The target was a DUF4265 domain-containing protein from Gammaproteobacteria.

Target sequence: MSRKYAIALHASVVLPQRDAWIHAAWDDVPVSHFQSDEDLNNCSFLDLKVNKWEIGSEERAEESEPFIRVEILRAHALVEHLGETVYRQPVDAAQEIILVLELDDGGNELDEGLLKRLVSILAEGNRLYCWKDGFRLAGMEFAQAVPTLKDVQLGLQQKGGTFRKS

Starting minibinder sequence: VRLDLDFEGLDDEEALRKLDREYRKLLFAVDDFMNAVIDQARRRGASPEEVARLESLKRAIQAPLFAIYEEIRRMVRRAER

A model of the two together, with the target as the first chain:
Amino acid sequence: MSRKYAIALHASVVLPQRDAWIHAAWDDVPVSHFQSDEDLNNCSFLDLKVNKWEIGSEERAEESEPFIRVEILRAHALVEHLGETVYRQPVDAAQEIILVLELDDGGNELDEGLLKRLVSILAEGNRLYCWKDGFRLAGMEFAQAVPTLKDVQLGLQQKGGTFRKS
Amino acid sequence: VRLDLDFEGLDDEEALRKLDREYRKLLFAVDDFMNAVIDQARRRGASPEEVARLESLKRAIQAPLFAIYEEIRRMVRRAER
């Protein structure tokens, strides 16, 4: 259902680096990435893709392996974003940064679960917005919808562990 | 790499999302090509210094491409309004 989230963090936060974040969310899965800077604290974007074909769960196809896109909005870029995008509860661009996480077109419920896990790691203790006609504060339904690590590991392996034609 | 830059019949948001997807194919192709260059250099016995120079060139090529990607993402965000 929801494919787009925003996390409001204090501007002084020290973000975990890509590998630590991925490990917390998904453990040791093969991931392709692009990022604008190796240090996420200087980075404006990070795109992630779980390489399902390396796990054997899917045949290689772009439409079955969507990217999770992370935009890290600070200072003037955040001010511009807030002028262009509706937030139903205010964001203080002087004291906060925003991470926008979005699952690209395509993908399935497993990919939505991968997104939710990634979001959940940084959302703990911070304001989380879900996209529903603008960004709205997430309720308890988000926490209830986050799959466990075992859930995503089984989902990734089960499609590749037993032959399935589609 | 084959890019599809035909935007006929698409509304503004659809066109920008397609541009974004096609641009990522370009980013992947450049990354793959530069990795192949470095791999071939290593197979032919390139020194650590030669490999480091090639890695520096890879980063130098990617930096402006990443800057363009940021502009495309900004356009996509504006269209979502």

All structures and binding effects reported here were computed, and none was measured.

## Round 1: positions 17 and 70

Of the starting design, which served as the first reference, and its R17->Y/E70->S variant, the reference was predicted to be the better binder. Binder R17, on helix 1, had formed a salt bridge with target E102, while E70, on helix 2, had hydrogen-bonded to target S44 and rested against F45. The variant could not be placed reliably on the target, so its contacts were unknown. Neither edit could be singled out, and both were dropped.

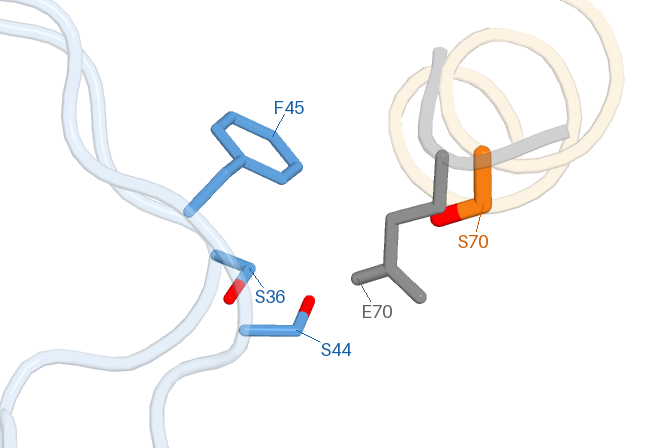
Binder E70->S near target S36, S44 and F45, with the old side chain in gray, the new one in orange and target residues in blue. Only one of the repeated predictions is pictured each time, with dashes for its possible hydrogen bonds; a bond that most other predictions lack is treated as absent in the text.

## Round 2: position 27

With L27->D, predicted binding suffered. The helix 1 leucine had lain against target F34, and no dependable binding geometry emerged for the variant. A carboxylate is costly to remove from water and was probably a poor neighbour for that aromatic ring. L27 was retained.

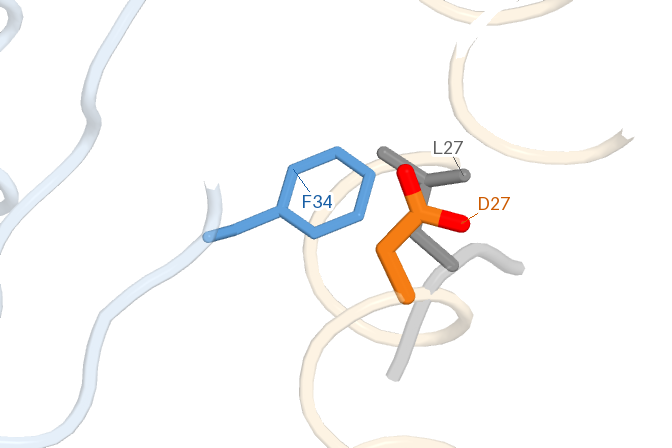
Binder L27->D beside target F34.

## Round 3: position 77

Applied to this binder, R77->K was predicted to be detrimental to binding. The helix 2 arginine had both packed against target E71 and formed a salt bridge with it. The variant's placement was uncertain even though lysine preserved the charge, suggesting that arginine's reach or broad guanidinium group mattered. The reference was unchanged.

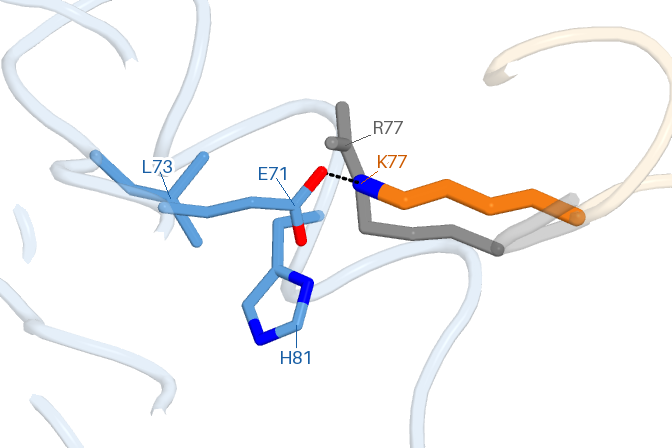
Binder R77->K with target E71, L73 and H81.

## Round 4: positions 20 and 69

The prediction for D20->N/Y69->L read as a probable loss in affinity. Binder D20, on helix 1, had paired with target R69, and binder Y69, on helix 2, had contacted target F45 and hydrogen-bonded to D47. The edits removed a negative charge and a phenol group, and the resulting complex was too uncertain to interpret. Either removal could have been responsible, and neither edit was kept.

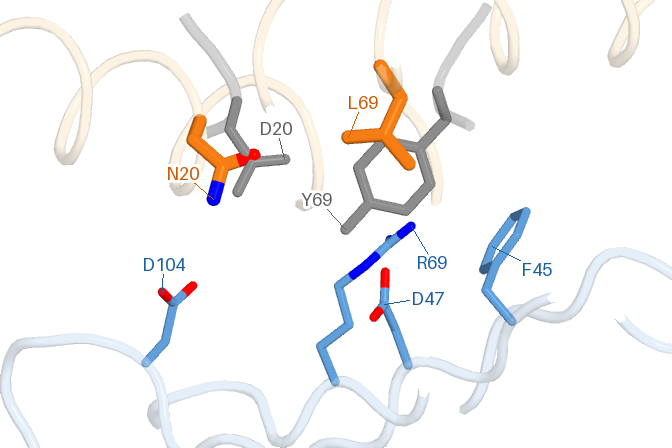
Binder D20->N/Y69->L with target F45, D47, R69 and D104.

## Round 5: position 21

The binder was modified through R21->Y, and its predicted affinity rose sharply. On helix 1, a salt bridge to target D105 gave way to tyrosine packing against F67, in a target loop. Binder R24 also gained contact with target F34 and a salt bridge to D47, and binder K25 reached target F67. Binder D31 lost its packing against target F34, and binder R78 let go of target E84. Closer engagement of the two phenylalanines apparently outweighed these losses. The variant became the reference.

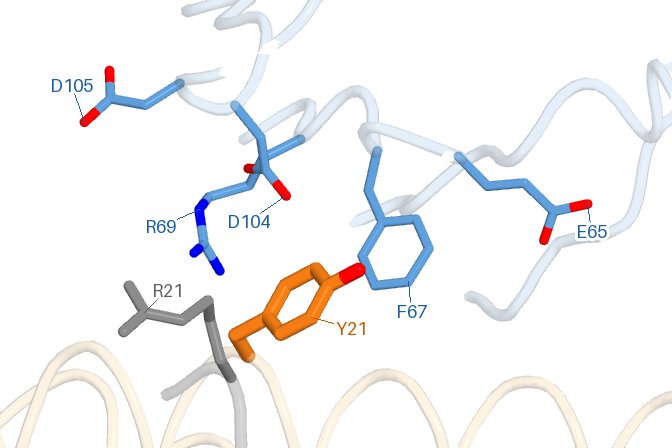
Binder R21->Y with target E65, F67, R69, D104 and D105.

## Round 6: position 31

With D31->V in place, the modelled binder plausibly bound the target better. The helix 1 aspartate had only grazed target H33, and valine grazed both H33 and F34. Such faint contacts did not explain the gain, although removing a charge beside an aromatic surface may have helped. V31 was carried forward.

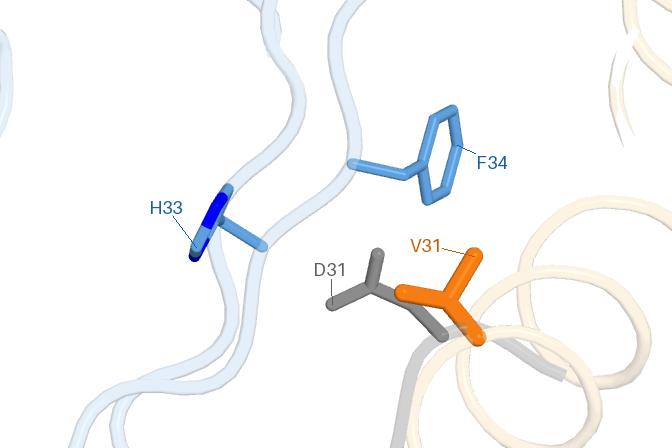
Binder D31->V beside target H33 and F34.

## Round 7: position 21

Between the reference and the Y21->R variant, the predictions favored the reference. Binder Y21 had lain against target E65 and F67 and hydrogen-bonded to the E65 backbone. Arginine instead formed a salt bridge with target D104, and binder R24 lost its contact with target F34. The reversal supported the inference from round 5 that this site suited tyrosine better than an ion pair. Y21 stayed.

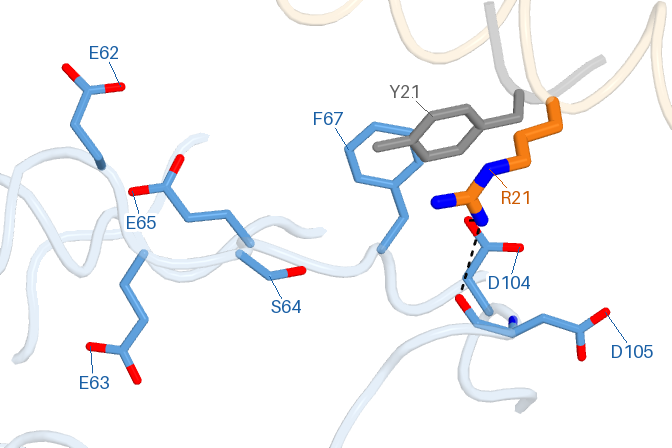
Binder Y21->R with target residues including E65, F67, D104 and D105.

## Round 8: positions 20 and 70

In the case of D20->E/E70->A, computed binding suffered greatly. Binder E20 preserved the salt bridge to target R69, whereas A70 gave up the contact with target F45 and found no lasting replacement. Binder R24 also came away from target F34. The longer acid might have shifted helix 1, but this round alone could not separate the two edits. Both were discarded.

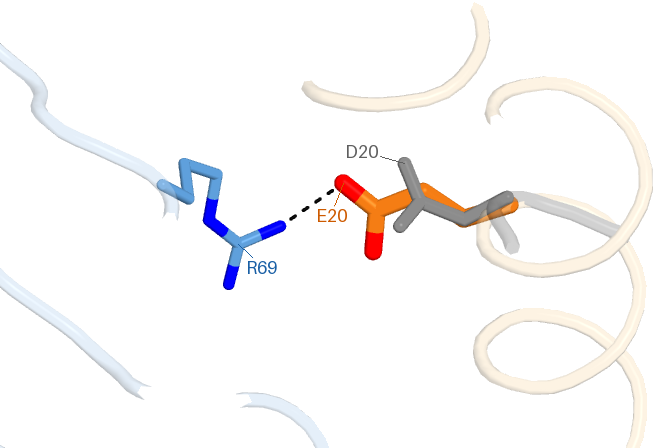
Binder D20->E beside target R69.

## Round 9: position 69

Y69->D was predicted to be highly detrimental to binding. In the reference, binder Y69 packed against target F34, F45 and D47 and hydrogen-bonded to target D47 and R69. No trustworthy arrangement was found for the variant. Aspartate removed the ring and would have put a negative charge near target D47, and both changes probably contributed. Tyrosine was retained.

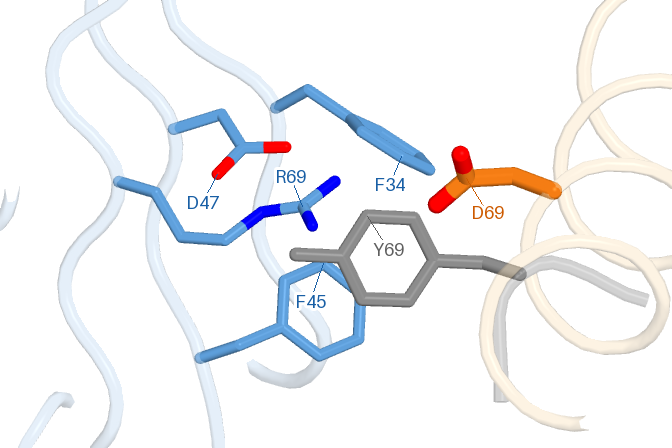
Binder Y69->D with target F34, F45, D47 and R69.

## Round 10: position 25

The computed result for K25->L indicated probably no real difference in affinity. Lysine and leucine both leaned on target F67 from helix 1. The hydrocarbon portion of lysine presumably already supplied what leucine could offer there, and the reference kept K25.

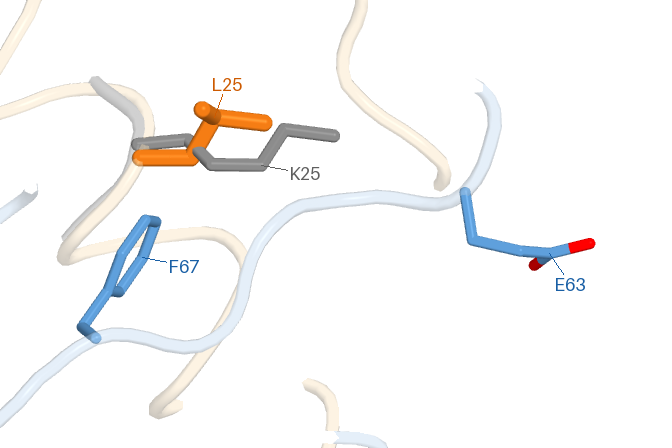
Binder K25->L near target E63 and F67.

## Round 11: position 70

When the binder was modified through E70->A alone, its predicted affinity held steady. Alanine lost the glutamate's packing against target F45 and made no persistent contact, so that interaction appeared dispensable. This pointed to D20->E, alone or in combination, as the source of the large loss in round 8, despite its intact salt bridge. E70 remained in the reference.

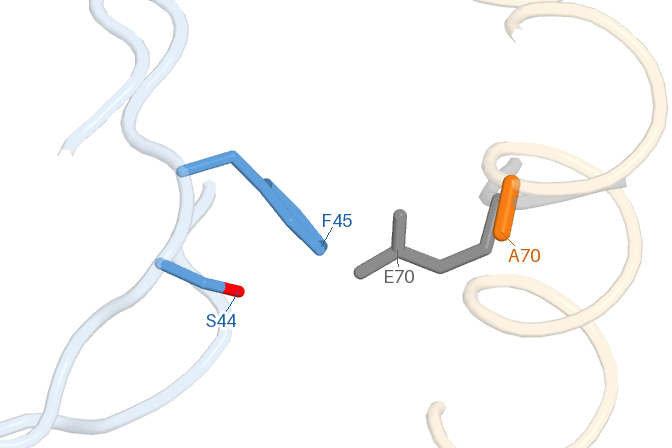
Binder E70->A near target S44 and F45.

## Round 12: positions 28 and 66

With F28->S/F66->G in place, the binder was expected to bind far worse. Binder F28, on helix 1, had nestled among target S32, H33, F34, D47, L48, K49 and F67, of which serine reached only S32 and F67. Binder F66, on helix 2, had covered target F34, Q35, S36 and F45, whereas glycine merely brushed F34 and F45.

Binder V31 and L65 settled against target F34 as binder R24 and Y69 lost contact with it. The missing aromatic bulk probably explained the decline, and glycine may also have weakened the helix, but each edit's share was unresolved. Neither was adopted.

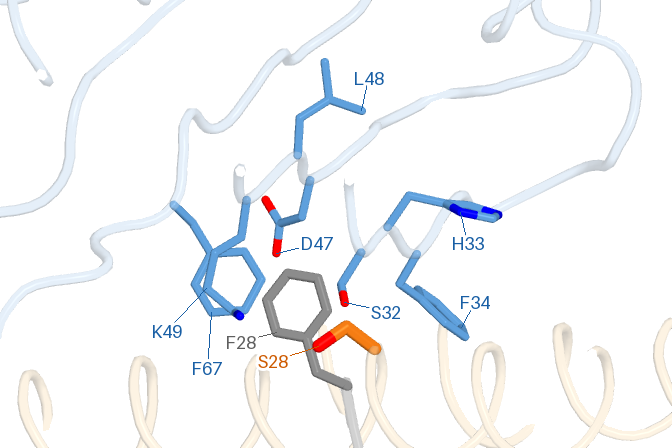
Binder F28->S with target S32, H33, F34, D47, L48, K49 and F67.

## Round 13: positions 17 and 31

Of the reference and the R17->K/V31->N variant, the better predicted binder was the variant. Binder R17 no longer had a stable partner, and lysine only skimmed target D105. Where valine had made glancing contact, binder N31 packed against target H33 and F34 and hydrogen-bonded to both the backbone and the side chain of H33. Asparagine was thus the likelier contributor, though it was not tested alone. Both edits entered the reference.

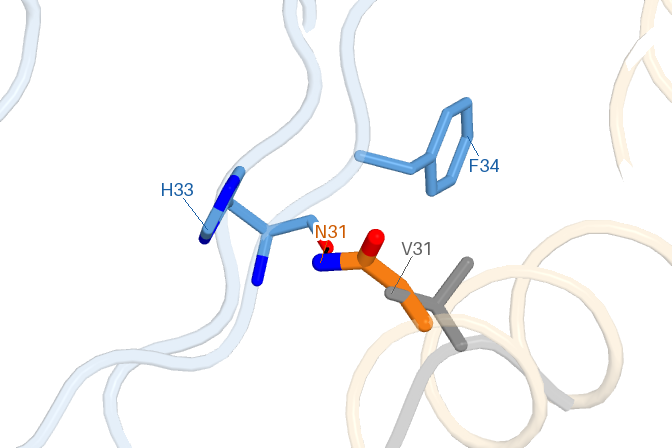
Binder V31->N beside target H33 and F34.

## Round 14: positions 24 and 31

Under R24->Q/N31->Q, modelled binding suffered severely. Binder R24, on helix 1, had stretched across target F34, F67 and R69 and formed salt bridges with D47 and D104, which presumably offset the like charge of R69. Glutamine still touched both rings and hydrogen-bonded to target D47 and R69, but could form no salt bridge.

The longer binder Q31 touched target H33 without the hydrogen bonds or the F34 contact, and binder Y21 lost its hold on target E65. Either edit could have driven the loss, and both were rejected.

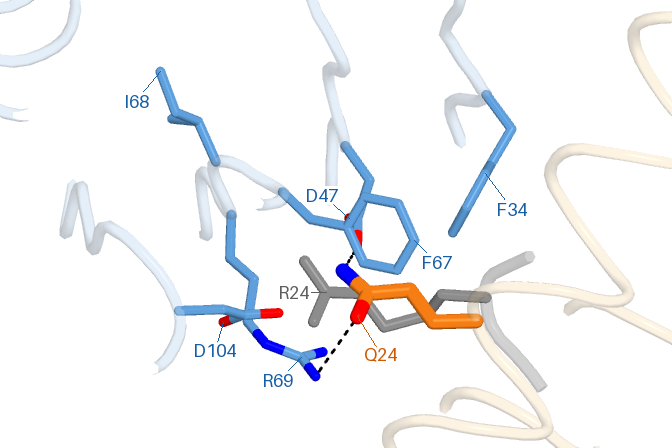
Binder R24->Q with target F34, D47, F67, I68, R69 and D104.

## Round 15: positions 21 and 28

Applied to the reference, Y21->F/F28->Y was predicted to be strongly detrimental. Lacking the hydroxyl that had bonded to the backbone of target E65, binder F21 kept no consistent target contact. Binder Y28 gained a hydrogen bond to target D47, but its packing narrowed to F34 and F67. Binder N31 lost its packing and side-chain hydrogen bond with target H33, and binder D32 lost its bond to target S32. A hydroxyl may have been useful at position 21 and disruptive at 28, although the effects were not separated. The reference stood.

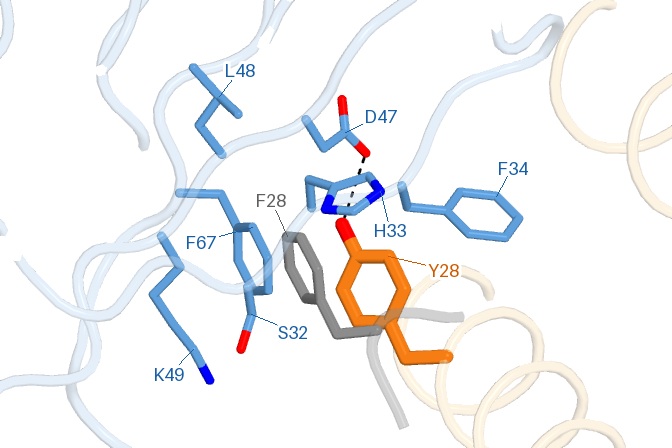
Binder F28->Y with target S32, H33, F34, D47, L48, K49 and F67.

## Round 16: positions 31 and 81

For N31->S/R81->Q, the prediction suggested no real change in affinity. Binder S31 kept the hydrogen bond to the backbone of target H33 but lost asparagine's other contacts, hinting that the backbone bond was the most useful of them. At the binder's C-terminus, arginine and glutamine alike scarcely reached target E84. The edits were not carried forward.

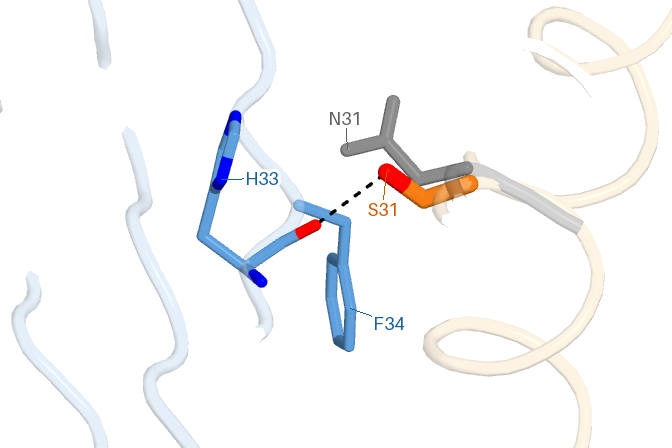
Binder N31->S beside target H33 and F34.

## Final design

The best design overall was the round 13 variant, which differed from the start by R17->K/R21->Y/D31->N. It was predicted to bind far better than the starting design, and its interface was modelled with confidence.

Final sequence: VRLDLDFEGLDDEEALKKLDYEYRKLLFAVNDFMNAVIDQARRRGASPEEVARLESLKRAIQAPLFAIYEEIRRMVRRAER

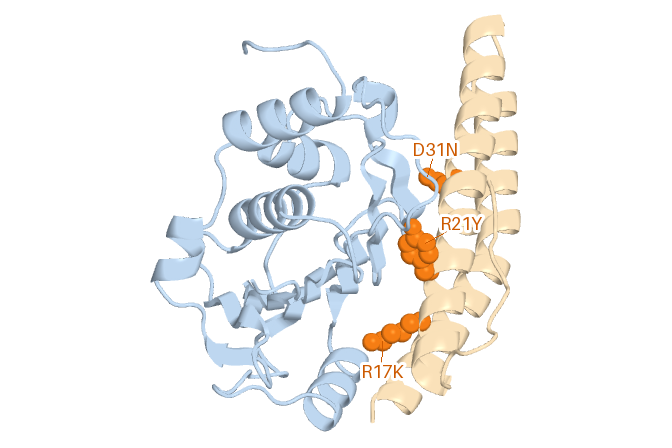
The final complex, with the target in pale blue, the binder in pale orange and the side chains that differ from the start as orange spheres.

## What the target favored

The predictions favored aromatic side chains from both binder helices around target F34, F45 and F67. Binder F28 and F66 supplied broad packing, while Y21 and Y69 combined packing with hydrogen bonds, the former to the backbone of target E65 and the latter to target D47 and R69. Binder L27 added a nonpolar contact with target F34.

Around this core, side-chain shape appeared to matter alongside charge. The favored binder had aspartate at 20 facing target R69, arginine at 24 spanning target D47 and D104, and arginine at 77 paired with target E71, which the untested binder R73 also engaged. Position 31 did best in designs with a compact, neutral residue able to hydrogen-bond to the backbone of target H33, either asparagine or serine. Leucine at binder position 25 and alanine at 70 were tolerated.

The predictions argued against aspartate at binder positions 27, 31 and 69, arginine at 21 and lysine at 77. On the less direct evidence of paired edits, they also disfavored lengthening D20, neutralizing R24, shrinking F28 and F66, and exchanging the tyrosine at 21 with the phenylalanine at 28.